Engineer: The target is a DUF1425 domain-containing protein from Gammaproteobacteria: MNRDFHGLRSLLPGKAAWLIPALVLLLSACATHKTPDEVVLAPSLTGLVQIETLTESNDNGLLRVKITGRNMIDRVLTMDYQFDWLDKDGQMVDSVLSRKTRFTADRLRYFTIDGIAPSADVVSYRLYIDERAR

The starting antibody Fv, with VH and VL each numbered sequentially: VH: EVQLVESGGGLVQPGRSLRLSCAASGFRVRHAPVHWVRQAPGKGLEWVSGIEAFGVNTGYADSVKGRFTISRDNAKNSLYLQMNSLRAEDTALYYCAKPSPFDEDQPGYFDVWGQGTMVTVSS VL: DIQMTQSPSSVSASVGDRVTITCRATQGIMDYLAWYQQKPGKAPKLLIYAASKLQSGVPSRFSGSGSGTDFTLTISSLQPEDFATYYCQQRLSTPITFGGGTKVEIK

Here is the predicted structure of the unmutated complex.
């Protein structure tokens, strides 16, 4: 009997339902997860994606960056990533090597992004992650 | 070789404090999450706390929230568990544990464990 | 919070027996489940990850199956070194939770 009335709760005010999702989103955005300074998530991905690990290593004199993240929601996310590779002066190393790459993260699944710097002049980076429309 | 070594356990009276250490080798604690898992004598495993790979984001079991604090010292490549207001039910063997490396869409699971450090809380 | 229920709590078995251990989650956890073996005085050892994938160095007599809420660890032919306590663990979300354990004993 009590289980049969779950539908009545969902039929209660639509305005309250909107407030609840907005409140949850605000709490998620404010409180709980810090993205590494090297990673820039598009605003549309706030609360949808969490970055869980970041590894920087040397691959034969080249900076290698590997991150793991997680799709936190119950839908597939189609995203792009792009590395901006920076030299010691903060200048981008050749834009040909800053390719935007498409990937998908299945609902509630982990994903990895792995990049190797195009030259030994690279000492730092910025990784941009954005959601594709559709 | 990846290793975790716990220390700092001992006998302590209720209401007192104790700080556990977890020394890591073979990886950087800055770049991987690390967790504390405890096991009371003759009982099952209980997750206590975890710290994310970067930043200060932490998680706690309800049973220890507000009393225990997990922290990381990247220079010493170590984790700590500050345990305040200890109770008899905190008596356990405390492990630190590291999730496996991530691989494609597979989540990390605890594949590296220390040997544990025993905490006994009694009068 | 996601609770994990293991059954049985213990089993008495002979060498060569097939042993089956179950683990149930209070909500769907996809395949985000691991199985651990623990011997007295030792840290847990990861056996199975992602519900069904065998960890490196674990004998092929161990297998895992299931997804969603119901999971099974099977030991196809029990060996003397397999007498231990086994735990399941979910990691879909925090708090991370373990099953209560299943002790496998010599009959």
């Amino acid at each position: 009997m009590n289980r049969d009335f779950h539908g009545l709760r969902s039929l209660l005010p639509g305005k309250a339902a909107w407030l609840i999702p907005a409140l949850v989103l605000l709490l998620s955005a404010c409180a709980t997860h810090k993205t590494p300074d090297e990673v820039v998530l598009a605003p549309s991905l706030t609360g949808l994606v969490q970055i869980e690990t970041l590894t920087e290593s040397n691959d034969n004199g080249l900076l290698r960056v590997k991150i793991t993240g997680r799709n936190m929601i119950d839908r597939v996310l189609t995203m792009d990533y792009q590395f901006d590779w920076l030299d010691k002066d903060g200048q981008m190393v050749d834009s040909v090597l800053s390719r935007k790459t498409r990937f998908t993260a299945d609902r509630l699944r982990y994903f990895t992004i792995d990049g190797i710097a195009p030259s030994a002049d690279v000492v730092s980076y910025r990784l941009y992650i954005d959601e594709r429309a559709r | 070789e990846v290793q975790l070594v716990e220390s700092g356990g001992g006998l302590v009276q209720p209401g007192r404090s104790l700080r556990l250490s977890c020394a890591a080798s073979g990886f950087r604690v800055r770049h991987a999450p690390v967790h504390w898992v405890r096991q009371a004598p003759g009982k099952g495993l209980e997750w206590v706390s975890g710290i994310e790979a970067f930043g200060v984001n932490t998680g706690y079991a309800d049973s220890v929230k507000g009393r225990f604090t997990i922290s990381r010292d990247n220079a010493k490549n170590s984790l700590y568990l500050q345990m305040n207001s200890l109770r008899a039910e905190d008596t356990a063997l405390y492990y630190c544990a590291k999730p496996s490396p991530f691989d494609e869409d597979q989540p990390g699971y605890f594949d590296v464990w220390g040997q544990g450090t025993m905490v006994t809380v009694s009068s | 919070d996601i609770q994990m229920t293991q059954s049985p709590s213990s089993v008495s078995a002979s060498v060569g027996d097939r042993v089956t251990i179950t683990c149930r989650a209070t909500q769907g956890i996809m395949d985000y489940l691991a199985w651990y073996q623990q011997k007295p005085g030792k840290a847990p050892k990861l056996l199975i990850y992602a519900a069904s994938k065998l960890q490196s160095g674990v004998p092929s007599r161990f297998s895992g199956s299931g997804s969603g809420t119901d999971f099974t660890l099977t030991i196809s032919s029990l060996q003397p070194e397999d007498f231990a306590t086994y735990y399941c663990q979910q990691r879909l979300s925090t708090p991370i939770t373990f099953g209560g354990g299943t002790k496998v004993e010599i009959k």

Analyst: All structures and outcomes here are computed predictions, not measurements, and real binding may differ.

Engineer: What does VH F54H do?

Analyst: The starting design has no reliable pose, so VH F54's contacts are unknown. The edit ranks worse, and the start remains the parent. The histidine variant cannot be placed either, which leaves the result unexplained.

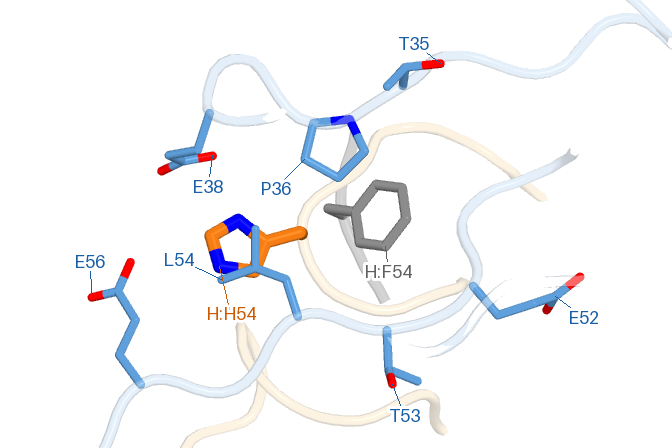
VH F54H, with the old side chain gray, the new one orange, and target residues including P36, E52 and T53 blue. The close-ups each come from a single predicted structure, whose polar contacts are dashed; only those that persist from model to model count as bonds in the text.

Engineer: And VH N57I+D103E?

Analyst: The old contacts are again unknown. This pair scores above the parent and replaces it. Neither new residue touches the target consistently, so any benefit is probably indirect.

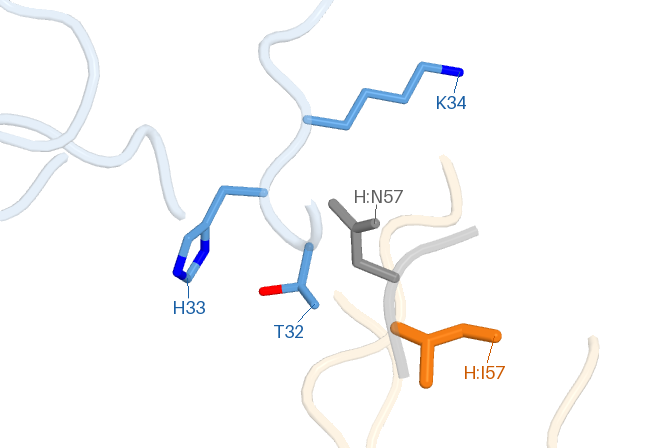
VH N57I with target T32, H33 and K34.

Engineer: What about VH F102A + VL D31S?

Analyst: VH F102 rests against target E52, T53, T68 and Y110, while VL D31 forms a salt bridge with target R109. The variant is predicted to bind far more weakly, and its pose becomes uncertain. Losing the broad ring, the negative charge or both could be responsible.

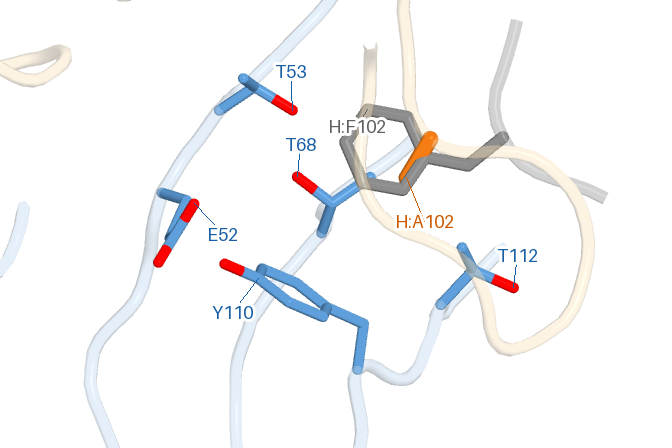
VH F102A with target E52, T53, T68 and Y110.

Engineer: How does VL D31H fare alone?

Analyst: It replaces that same partner of target R109, and ranks far worse. No dependable pose emerges. Histidine, like serine, lacks a negative charge, suggesting that the salt bridge matters.

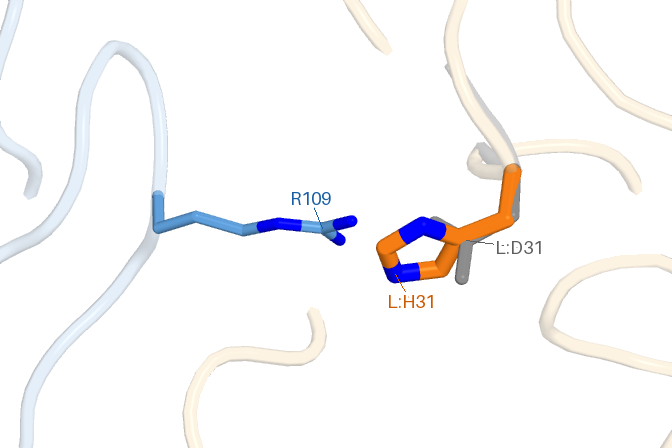
VL D31H with target R109, the variant overlaid on the parent's pose.

Engineer: What happens with VH H31R+Q106I?

Analyst: VH H31 grazes target L54, T55 and E56, and VH Q106 brushes target R109 and Y110. The pair scores far below the parent, with no clear placement. Such light contacts don't explain the drop, and neither edit can be singled out.

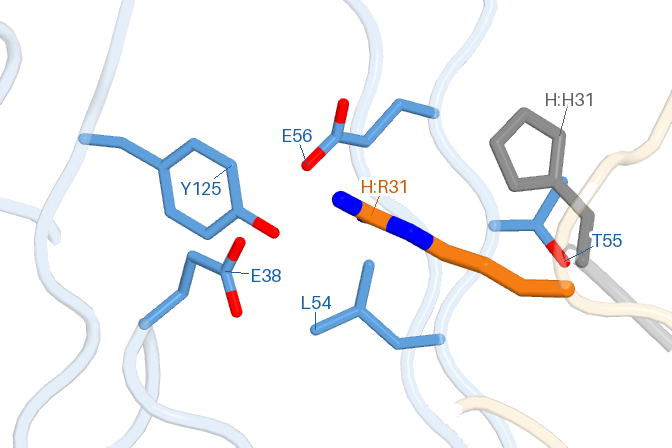
VH H31R with target L54, T55 and E56, the variant overlaid on the parent's pose.

Engineer: And VL R91L?

Analyst: This CDR-L3 arginine only just reaches target Y110. The variant is predicted to bind more tightly and becomes the parent. The leucine makes no lasting contact, though VH V56 now meets target H33. Shedding a positive charge may suit a target surface carrying R70 and R109.

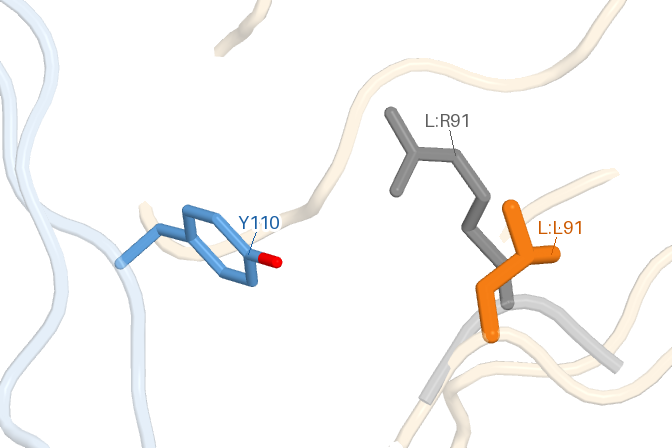
VL R91L with target Y110.

Engineer: What does VH P107S do?

Analyst: This CDR-H3 proline lies against target Y110. Serine ranks far worse and leaves the pose unresolved. It probably loosens the loop as well as removing a nonpolar surface for the tyrosine.

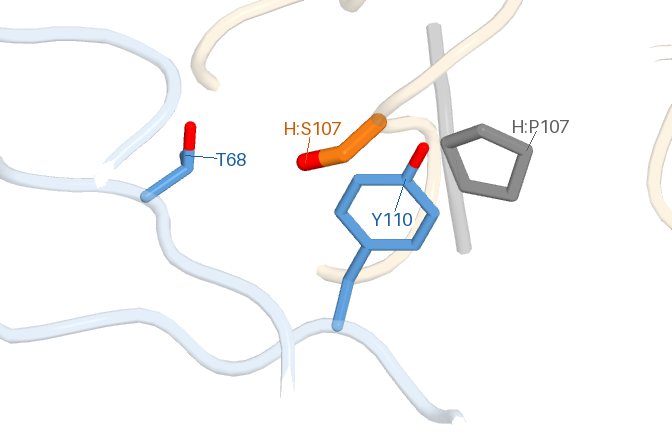
VH P107S with target T68 and Y110.

Engineer: How about VH V56W + VL Y32N+L92D?

Analyst: VH V56 sits against target T32, H33 and K34. VL Y32 contacts target R109 and Y110, hydrogen bonding to the latter's backbone, and VL L92's backbone hydrogen bonds to target R70. The trial scores far below the parent, without a trustworthy pose. Tryptophan's bulk, the lost tyrosine ring or the added charge could each be to blame.

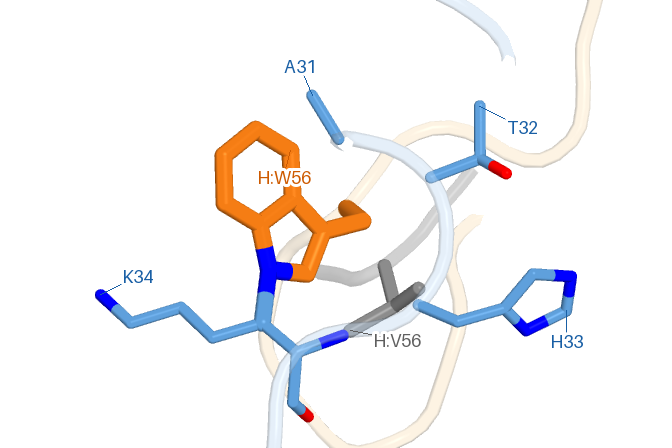
VH V56W with target T32, H33 and K34.

Engineer: And VH Q106L+G108P?

Analyst: VH Q106 skims target R109 and Y110, and VH G108 has no regular partner. The pair ranks better and is carried forward. VH P108 now presses on target Y110, which VH L106 grazes. VH P107 gives up that tyrosine, and VH D105 loses its packing and salt bridge with target R109. A stiffer loop may outweigh those losses, though the edits aren't tested separately.

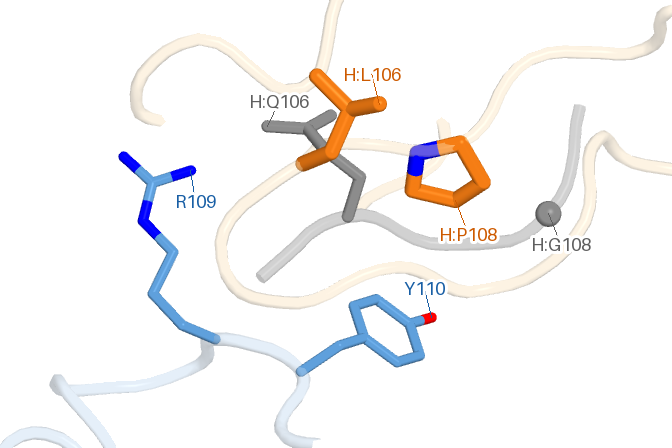
VH Q106L+G108P with target R109 and Y110.

Engineer: What about VH P33S+P101V?

Analyst: Neither proline keeps contact with the target. Predicted binding is far weaker. VH S33 lightly touches target E52, VH V101 brushes target K66 and T68, and VH H31 settles on target L54. However, VH F54 and F102 leave target E52, and VH D105 loses its backbone hydrogen bond with target Y110. The prolines may be shaping the loops for those contacts.

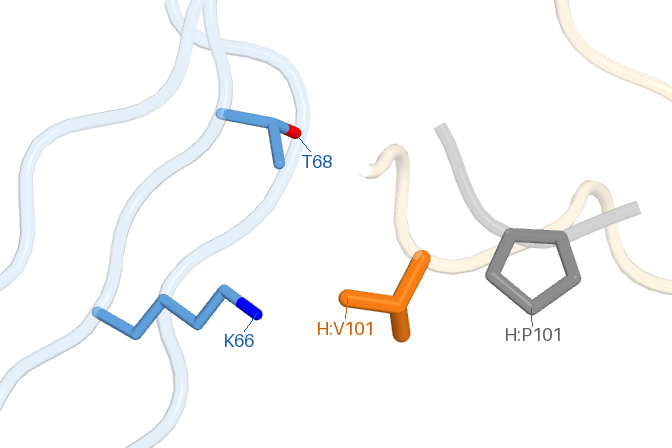
VH P101V with target K66 and T68.

Engineer: And VH A32N+P101V?

Analyst: Neither old residue has a steady target partner. This ranks far worse. VH N32 grazes target T53, while the valine finds no stable contact. VH H31 gains packing and a hydrogen bond with target L54, but VH F54 leaves target K34. The shared proline edit is a suspect.

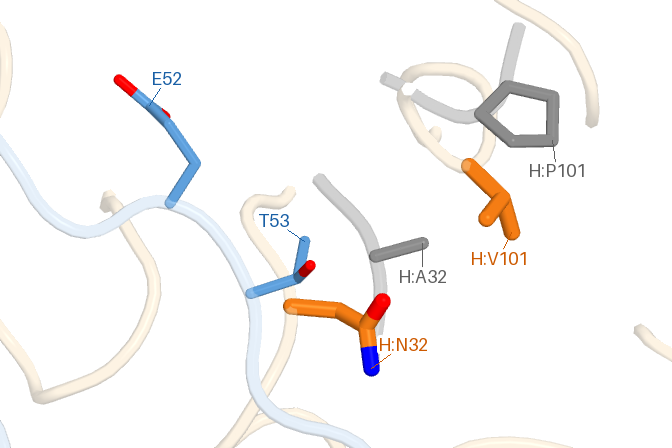
VH A32N+P101V with target E52 and T53.

Engineer: How does VH F54L + VL L92F do?

Analyst: VH F54 covers target K34, P36 and I51 through L54, and VL L92 has its backbone bond to target R70. The pair scores above the parent and is kept. VH L54 contacts target P36, I51 and E52. VL F92 retains the bond and adds packing against target L108, while VL Y32 now leans on target R70. The extra hydrophobic contact may help, but neither edit is isolated.

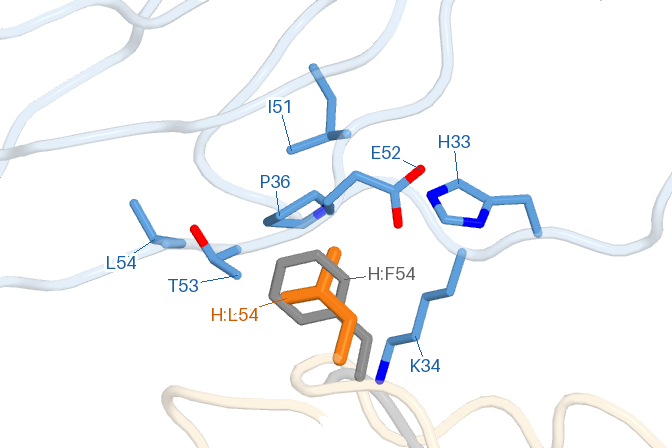
VH F54L with target K34, P36, I51, E52 and T53.

Engineer: What about VH A32N+P99L+P101V?

Analyst: None of these residues consistently touches the target. The trial scores far below the parent, and with no reliable pose, contacts can't say why.

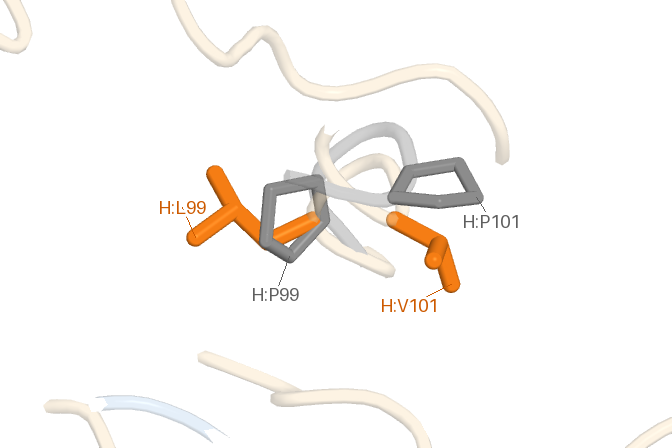
VH P99L+P101V, with no target residue close enough to draw.

Engineer: And VH P101V by itself?

Analyst: The proline still has no firm target contact. The edit ranks far worse. Valine makes none either, but the pose shifts and VH F102 comes off target E52. The proline probably positions its aromatic neighbor, which fits every trial containing this edit.

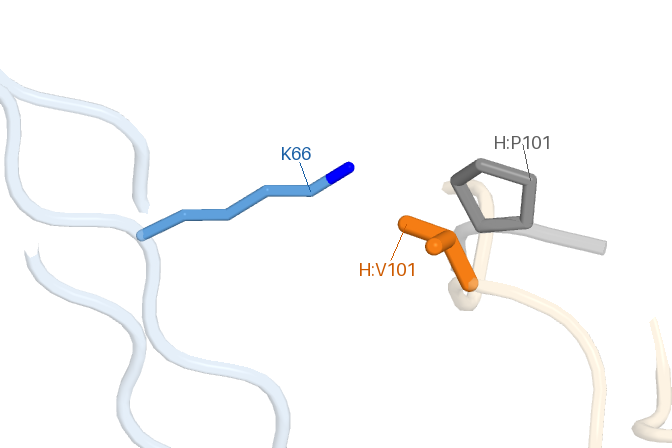
VH P101V with target K66.

Engineer: What happens with VH P101V + VL I96R?

Analyst: Neither old residue steadily engages the target. The variant is predicted to bind far more weakly. In a shifted pose, VL R96 approaches the like charge of target R70, and the valine stays unengaged. VH R30 gains a salt bridge with target E38, and VH H31 meets target L54 and E56. But VH L54 loses target I51 and E52, and VH F102 also loses the latter. The proline's removal could be enough to explain the drop.

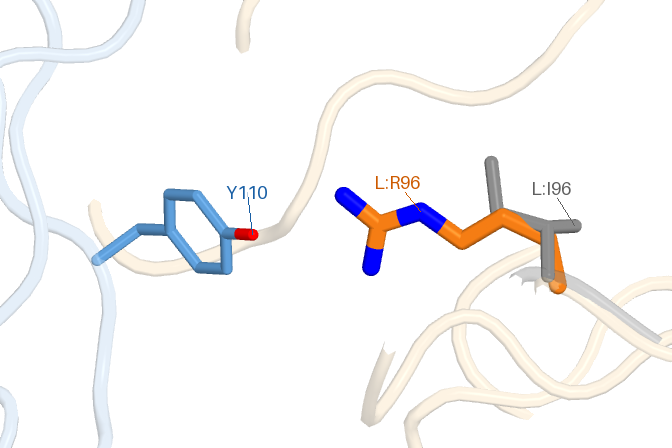
VL I96R with target Y110, the parent overlaid on the new pose.

Engineer: And VH P99L + VL P95L+I96R?

Analyst: None of the three has a lasting target contact. The combination ranks better and is kept. The new residues have none either, so contacts don't explain the gain; altered loop shape or VH–VL packing might. VH P99L and VL I96R are at least tolerated here, with VH P101 intact.

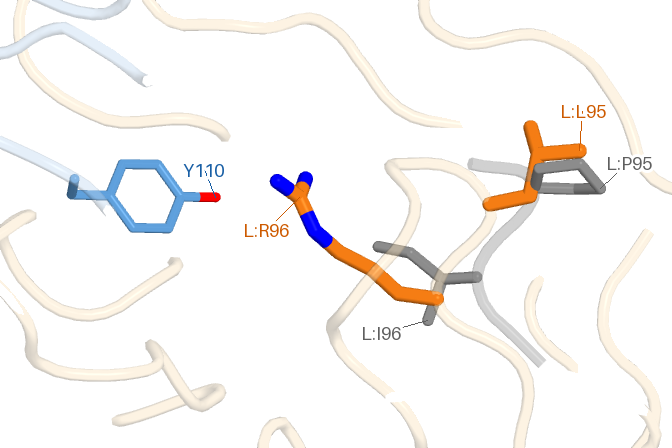
VL P95L+I96R with target Y110.

Engineer: Which design is best overall?

Analyst: That one, which ranks far better than the start and has a confidently predicted interface. It carries VH F54L+N57I+P99L+D103E+Q106L+G108P and VL R91L+L92F+P95L+I96R.

Its sequence is: VH: EVQLVESGGGLVQPGRSLRLSCAASGFRVRHAPVHWVRQAPGKGLEWVSGIEALGVITGYADSVKGRFTISRDNAKNSLYLQMNSLRAEDTALYYCAKLSPFEEDLPPYFDVWGQGTMVTVSS VL: DIQMTQSPSSVSASVGDRVTITCRATQGIMDYLAWYQQKPGKAPKLLIYAASKLQSGVPSRFSGSGSGTDFTLTISSLQPEDFATYYCQQLFSTLRTFGGGTKVEIK

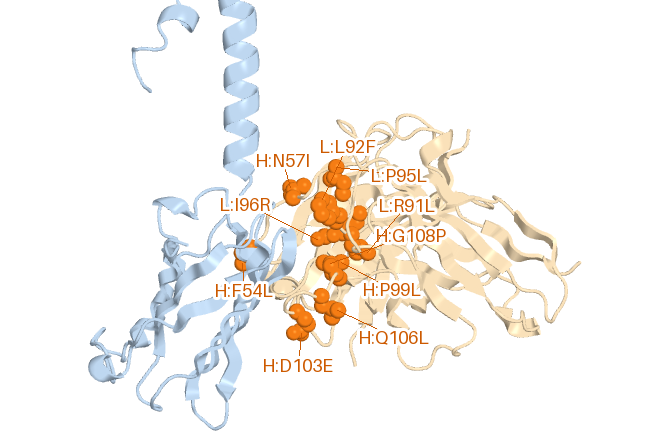
The final complex, with the target pale blue, the binder pale orange, and side chains that differ from the start as orange spheres.

Engineer: What does this target want from a binder?

Analyst: The predictions favor rings around target Y110: aromatics at VH 102 and VL 32, and proline at VH 108, alongside a backbone hydrogen bond from VH D105. They favor an acid at VL 31 for target R109, and hydrophobic VL M30 and F92 against target L108, with the phenylalanine's backbone bonding to target R70. In CDR-H2, modest nonpolar side chains fit: VH A53 on target T53, VH L54 on target P36 and I51 through T53, and VH V56 on target T32 and H33.

They disfavor removing the acid at VL 31, keeping arginine at VL 91, and putting serine at VH 107 or valine at VH 101. Those two prolines appear to support the loop, so a residue can be worth keeping even without a target contact of its own.